Substitutions in a minibinder against a DUF6265 family protein

The target was a DUF6265 family protein from Longimicrobium sp.

Target sequence: MHRFSLLCLAVIAAATPSVAQAQQAERPLAQLAFMAGCWRADAGVNQSIEEQWTAADSDVMLAATRYLDKNTGRTRAWEFSRIVADSAGIALMPAPEGTPQGRFRLAPSPAGEARFEDPTHDFPKRIIYRRIDAGTLAVRVDGGEGSAQGAEFRMQSVACPASAGPQD

Starting binder: MLTLEERVEKLQEVVKKNPGGILYFLLSQIPPEKVDFDELLDFRDEQKEALKRGDPDAIQRVADFIQRVRSR

The two are predicted to dock like this:
């Protein structure tokens, strides 16, 4: 009479995939950290441009851009933008007045520069961010390499707005 | 190669879905050294509703504005 005593007392505490994934969180947008923060430029005598980027510490960066009248304080135009990293690469998707306009792929770029390109978009075909120095971010939009179309702003680093309280 | 008039005619396709595209269109047609955002935003605000409803007179006003800015 054969008796098998099957006693497996090995209790293995396995790490869950969600914990390991959180600890291994990749920073696929780290090369864009130079764009993060709050930025302001003058755009003529009576207009300013403000742009705020979230941190480059995850797979999404979000931005809000406002064109402000300096005399009245009113917003003349605005955009919401996002940069995402996925299996196809890094892309910028601006949404002027809330409507998406193009999907601009990050092209090979020097450190401190990000060249986002969508050759199928009418205008712009390129959106280029370049860190000039510690306090200055240049933003260029243009019609592609060699094009005379476009505009450029040199934005200065500013303090980000304080958190809105319940009284806001 | 599209003429200025043909490019302005295409503007109405853009603004029917997204009036925010008017500013980008103006930037595409004006040399960078002649861009004045006060002027561009004022002009956009004046024409926005006419462009959204497809008013053909607004096409001509946009073309005329671009030519005036270019000629300065």
């Amino acid at each position: 009479m054969h008796r098998f005593s099957l006693l497996c007392l090995a209790v293995i505490a396995a790490a869950t995939p969600s914990v390991a994934q959180a600890q291994q969180a990749e920073r696929p947008l780290a090369q864009l950290a130079f764009m993060a923060g709050c930025w302001r430029a003058d755009a003529g005598v009576n207009q300013s441009i403000e742009e705020q980027w979230t941190a480059a510490d995850s797979d999404v960066m979000l931005a809000a851009t406002r064109y402000l009248d300096k005399n009245t304080g009113r917003t003349r135009a605005w955009e919401f933008s996002r940069i995402v990293a996925d299996s196809a690469g890094i892309a910028l998707m601006p949404a002027p007045e809330g409507t998406p306009q193009g999907r601009f792929r990050l092209a090979p770029s020097p450190a401190g520069e990000a060249r986002f390109e969508d050759p199928t978009h009418d205008f712009p075909k390129r959106i280029i961010y370049r860190r000039i120095d510690a306090g200055t971010l240049a933003v260029r939009v243009d019609g592609g390499e060699g094009s005379a179309q476009g505009a450029e702003f040199r934005m200065q680093s500013v303090a980000c707005p304080a958190s809105a309280g319940p009284q806001d | 190669m599209l003429t200025l008039e043909e490019r302005v005619e295409k503007l109405q396709e853009v603004v029917k879905k997204n009036p925010g595209g008017i500013l980008y269109f103006l930037l595409s047609q004006i040399p960078p050294e002649k861009v004045d955002f006060d002027e561009l935003l004022d002009f956009r605000d004046e024409q926005k509703e006419a462009l959204k409803r497809g008013d053909p007179d607004a096409i001509q006003r946009v073309a005329d504005f671009i030519q005036r800015v270019r000629s300065r």

All structures and binding outcomes described here were computed, and none was measured.

Trial 1. N18L made predicted binding weaker. N18, in a binder loop, had rested against target T99, whereas leucine lay against target Q101. Binder R44 gained a salt bridge to target E97, but the design still fell behind. A small polar side chain may suit this polar stretch of the target better than a hydrophobic one.

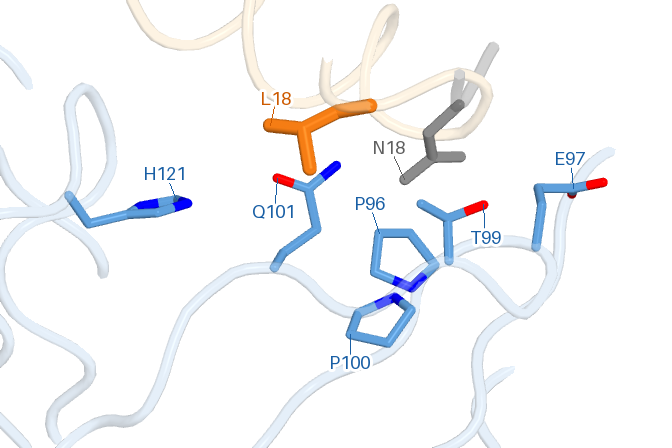
N18L near target T99 and Q101, with the old side chain in gray, the new one in orange and target residues in blue. Each close-up shows one of several predicted models, with close polar atoms joined by dashes; a bond that most other predictions lack is treated as absent in the text.

Trial 2. In the G20Y mutant, modelled binding was about the same. The binder's loop glycine had only grazed target P96 and E97, and tyrosine only grazed P96 and T99. The added ring apparently found no surface to settle on, and the starting binder remained the working design.

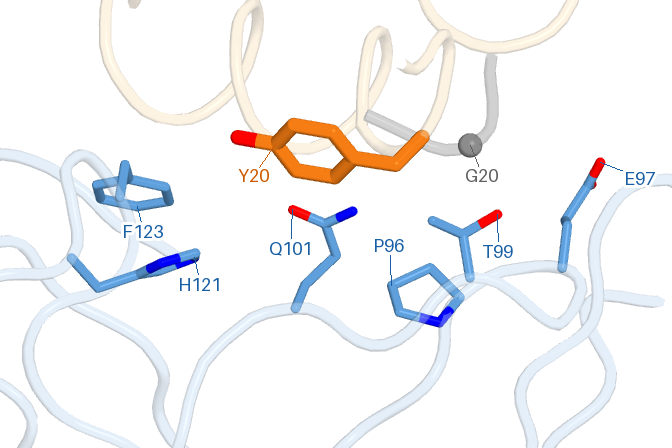
G20Y near target P96, E97 and T99.

Trial 3. The L41M variant showed far better predicted binding. L41, in the binder's third helix, had packed against target Q47 and R76 and formed a backbone hydrogen bond to R76. Methionine kept all of this and also reached target Y67. Elsewhere, binder L27 gained contact with target A151, and binder D38 with target G44 and V45. The longer, unbranched side chain probably fitted against the tyrosine ring in a way that let the surrounding interface close up. L41M entered the working design.

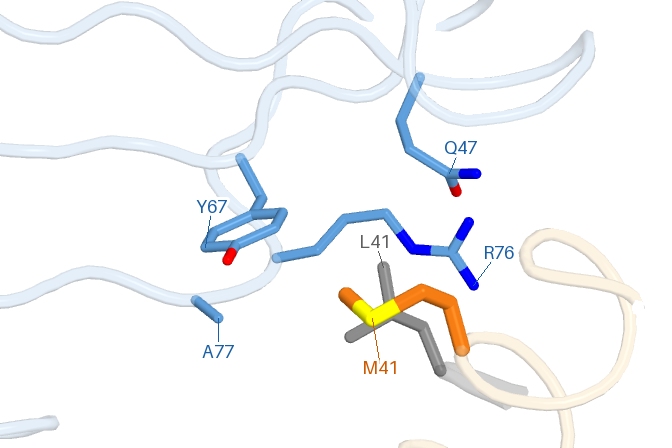
L41M with target Q47, Y67, R76 and A77.

Trial 4. L27F lowered the predicted affinity. In the binder's second helix, phenylalanine touched the same target residues as leucine, F123 and A151, while binder M41 lost its contact with target Y67. The larger ring may have shifted the binder enough to disturb that packing without gaining a partner of its own.

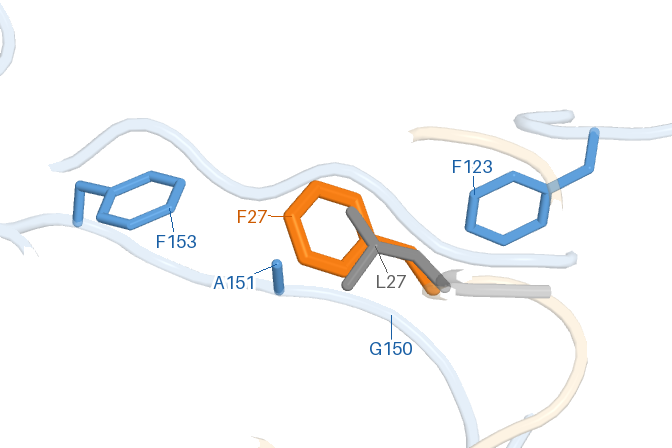
L27F with target F123, G150, A151 and F153.

Trial 5. M41F weakened the computed binding. Phenylalanine kept methionine's contacts with target Q47, Y67 and R76 and added A77, and binder P32 picked up target G150. However, the L27 and D38 contacts that had arrived with methionine disappeared, and binder R44 came close to the like charge of target R76. Reaching Y67 was therefore not sufficient. With both leucine and phenylalanine behind methionine, the site appeared to favor a slender, flexible side chain.

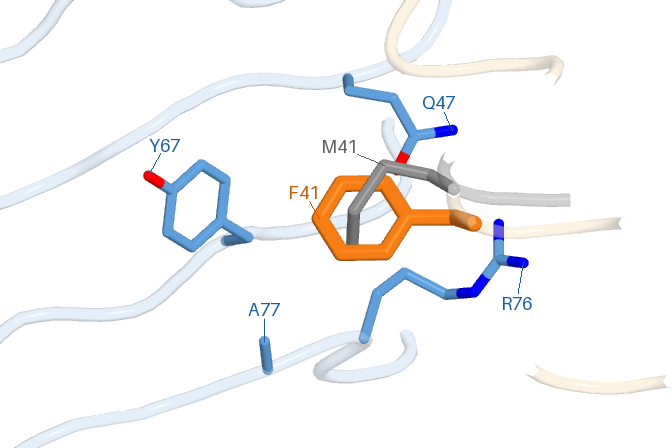
M41F with target Q47, Y67, R76 and A77.

Trial 6. With M1Q, predicted binding was preserved. Neither residue at the binder's N-terminus made lasting contact with the target, which probably explained the indifference. The working design kept M1.

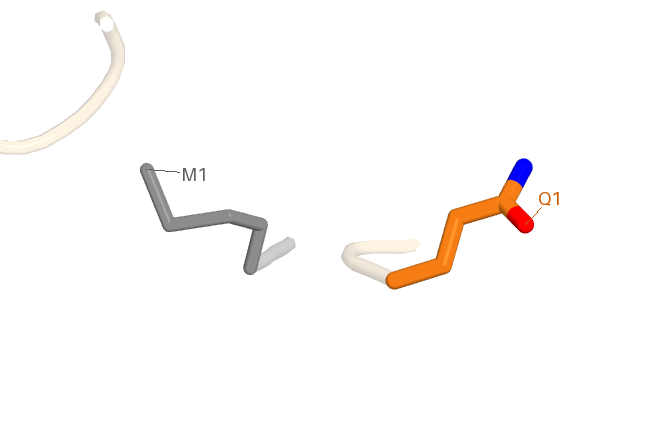
M1Q, with the old binder laid onto the new pose and no target residue close enough to draw.

Trial 7. The F37P variant showed far poorer predicted binding. F37, in the binder's third helix, had packed against target A43, Y67 and F153. With proline, the binder could not be placed reliably on the target. The substitution removed an aromatic ring from a hydrophobic patch and introduced a residue that can distort a helix, and either effect could have been responsible.

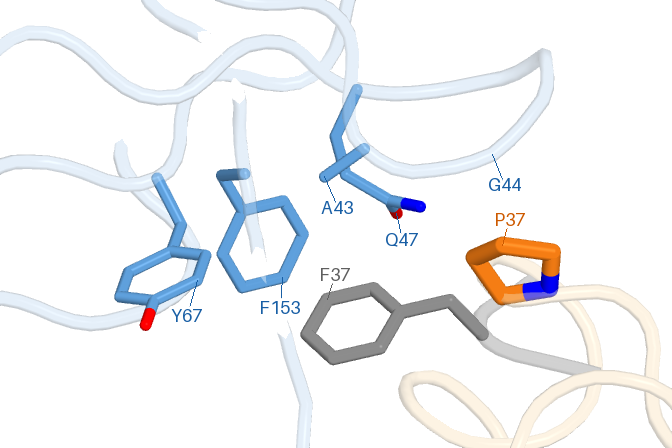
F37P laid onto the earlier design's pose, with target A43, Y67 and F153.

Trial 8. P32E raised the predicted affinity. The binder's loop proline had lain against target A148 and Q149. Glutamate formed a salt bridge with target R140, packed against G150 and made a backbone-to-backbone hydrogen bond with A148. Unlike proline, glutamate has a backbone NH and allows the loop more freedom, so the gain could have come from the backbone as well as the side chain. P32E joined L41M in the working design.

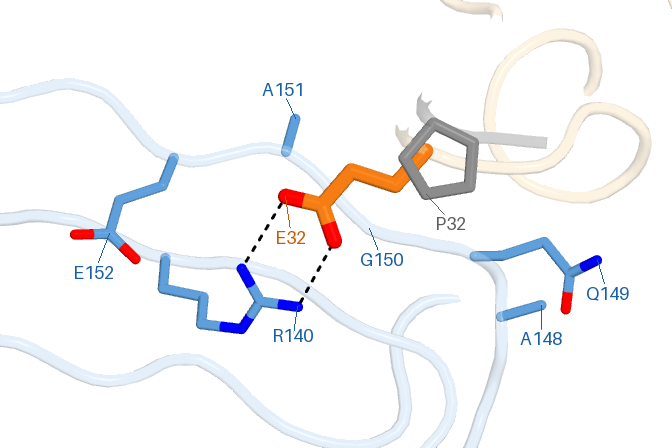
P32E with target R140, A148, Q149 and G150.

Trial 9. F37P, now in the design carrying E32, made predicted binding far weaker. Binder F37 had here been packed against target A43, A151 and F153, and the proline variant again had no dependable bound arrangement. The improved loop at position 32 evidently could not compensate.

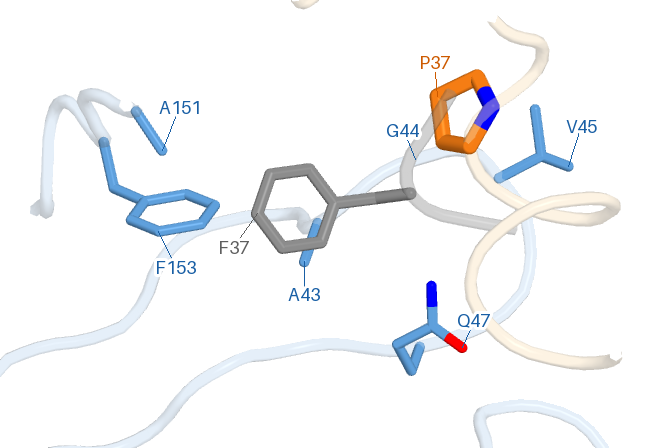
F37P laid onto the earlier design's pose, with target A43, A151 and F153.

Trial 10. In the E32L mutant, modelled binding was diminished. Leucine kept the backbone hydrogen bond to target A148 and the contact with G150, and added A151, but could not form the salt bridge to R140. Binder L27 gained a backbone hydrogen bond with target G150, binder D38 moved its hydrogen bond with target Q47 to that residue's backbone, and binder R44 lost a salt bridge to target E97. Extra hydrophobic contact seemed a poor exchange for a charged side chain here, although the wider rearrangement blurred the cause.

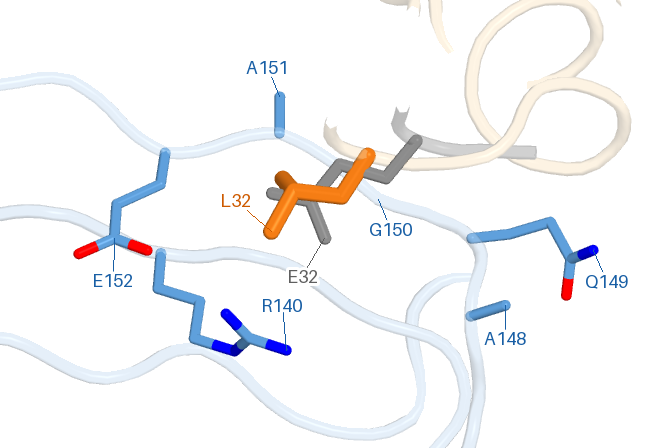
E32L with target R140, A148, G150 and A151.

Trial 11. The K48V variant showed essentially unchanged predicted binding. Neither lysine nor valine at this position in the binder's third helix engaged the target steadily. Binder F37 gained contact with target Q47 to no evident benefit, and K48 stayed.

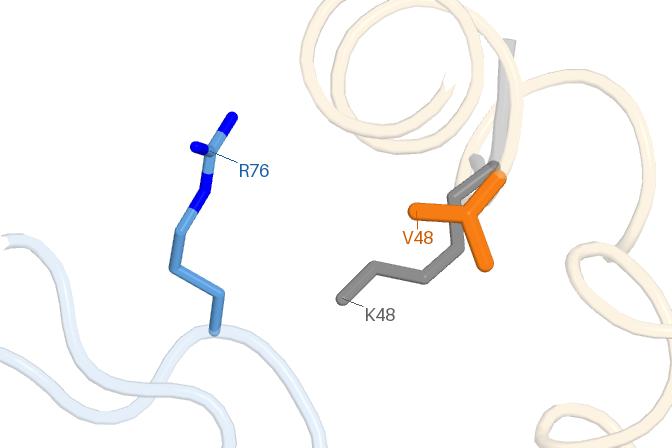
K48V near target R76.

Trial 12. Y24T left the predicted affinity about where it was. Y24, in the binder's second helix, had hydrogen-bonded to target E79 and packed against E79, P96, F123 and P124. Threonine retained only the contact with F123. The contacts did not explain why so large a loss cost so little, but the tyrosine appeared to matter less than its position suggested. The working design kept Y24.

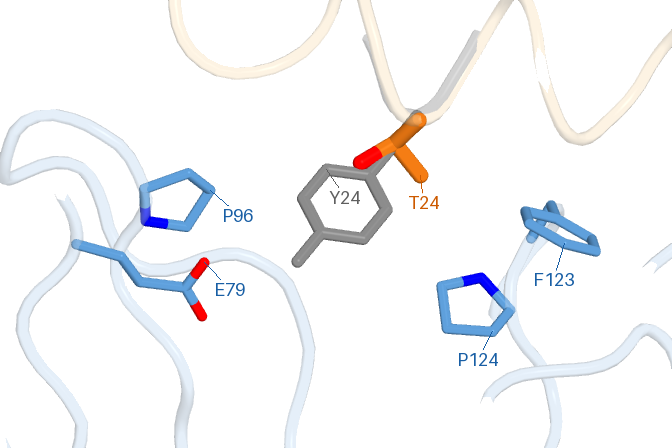
Y24T with target E79, P96, F123 and P124.

Trial 13. E32K made predicted binding no different. Lysine kept the backbone hydrogen bond to target A148 and the packing against G150, but lost the salt bridge to R140. Since the charge could be reversed without clear cost, that bridge was apparently dispensable. What glutamate and lysine share is a long, flexible side chain with a charged tip, which may have been the more useful feature. E32 was retained.

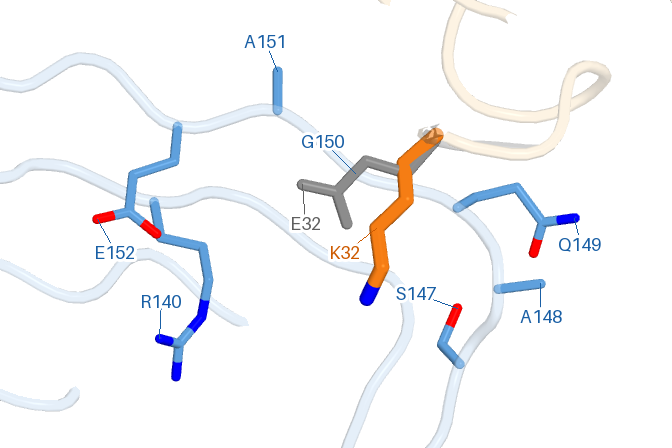
E32K with target R140, A148 and G150.

Trial 14. With P19A, computed binding was greatly diminished. The binder's P19 had only brushed target E97, yet the alanine variant yielded no trustworthy pose. So slight a contact could not account for the result. Proline may instead have held the loop before the second helix in a shape that the interface depended on.

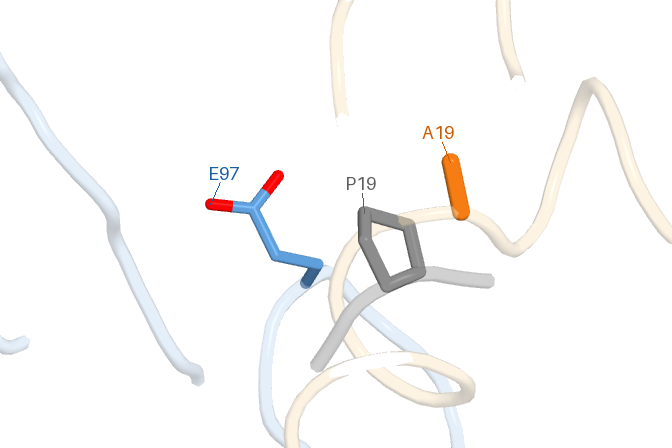
P19A laid out near target E97.

Trial 15. The E32D variant showed poorer predicted binding. Aspartate preserved the backbone hydrogen bond to target A148 and the contact with G150, but made no salt bridge to R140, presumably because it was too short. Lysine had also lacked the bridge without suffering, so its loss was not a full explanation. Across the residues tried here, length combined with a charged end fitted the outcomes better than the sign of the charge did.

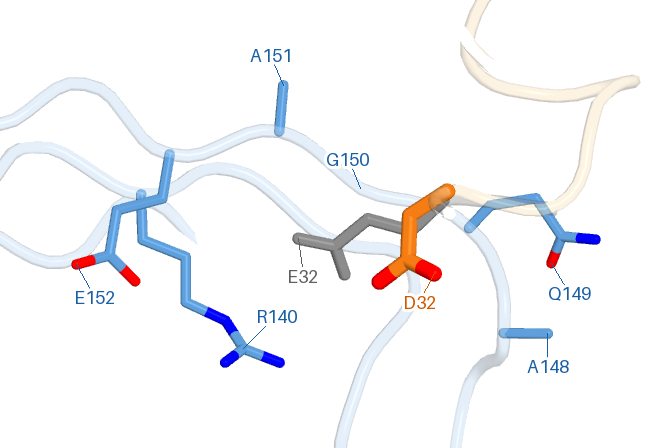
E32D with target R140, A148 and G150.

Trial 16. N18L, this time alongside E32 and M41, lowered the predicted affinity. Where asparagine had packed against target T99, leucine hardly reached it. Binder L23 lost target Y67, and binder Y24 lost its hydrogen bond and packing with target E79 while gaining Q101. Given how well Y24T had been tolerated, the E79 loss alone was an unlikely cause. In both backgrounds leucine loosened the contact with T99, suggesting that asparagine helped to seat this loop.

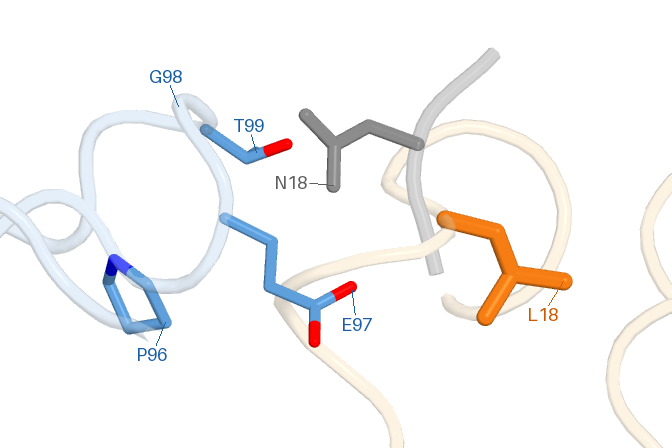
N18L with target P96, E97, G98 and T99.

The best design overall carried P32E/L41M and was predicted to bind far better than the starting binder, with a confidently modelled interface.

Final binder: MLTLEERVEKLQEVVKKNPGGILYFLLSQIPEEKVDFDELMDFRDEQKEALKRGDPDAIQRVADFIQRVRSR

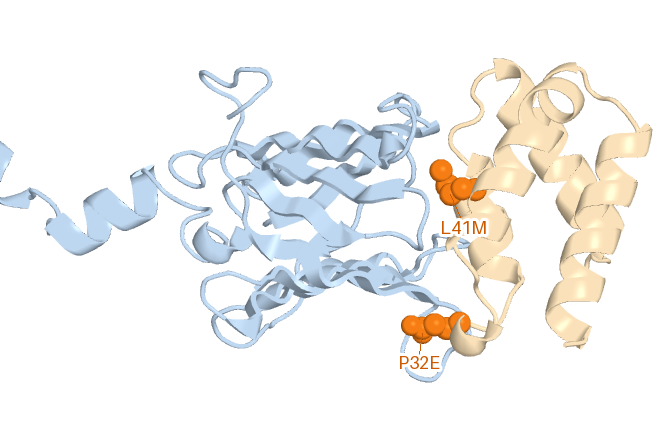
The whole final complex, with the target in pale blue, the binder in pale orange and the side chains that differ from the start as orange spheres.

The predictions favored a binder with a well-fitted hydrophobic center. At binder position 41 they preferred flexible methionine to leucine or phenylalanine against target Q47, Y67 and R76. At 27 they preferred leucine to the bulkier phenylalanine against target F123 and A151. Phenylalanine at 37 covered target A43, A151 and F153, and proline, the only replacement tried, was strongly disfavored.

In the binder's loops, the predictions favored asparagine over leucine at 18 and proline over alanine at 19. Position 32 did best with a long, charged side chain, glutamate or lysine, and a backbone hydrogen bond to target A148. Proline, leucine and aspartate all fared worse there. Binder positions 1, 20, 24 and 48 each tolerated the substitution tried, without predicted gain.

The modelled interface also included binder L23 against target Y67, S28 against F123, and D38 hydrogen-bonded to V45, N46 and Q47. Binder D42 and D45 formed salt bridges with target R76, while binder R44 bonded to the R76 backbone and paired with target E97. None of these binder residues was substituted, so their chemistry looked suitable but their importance remained untested.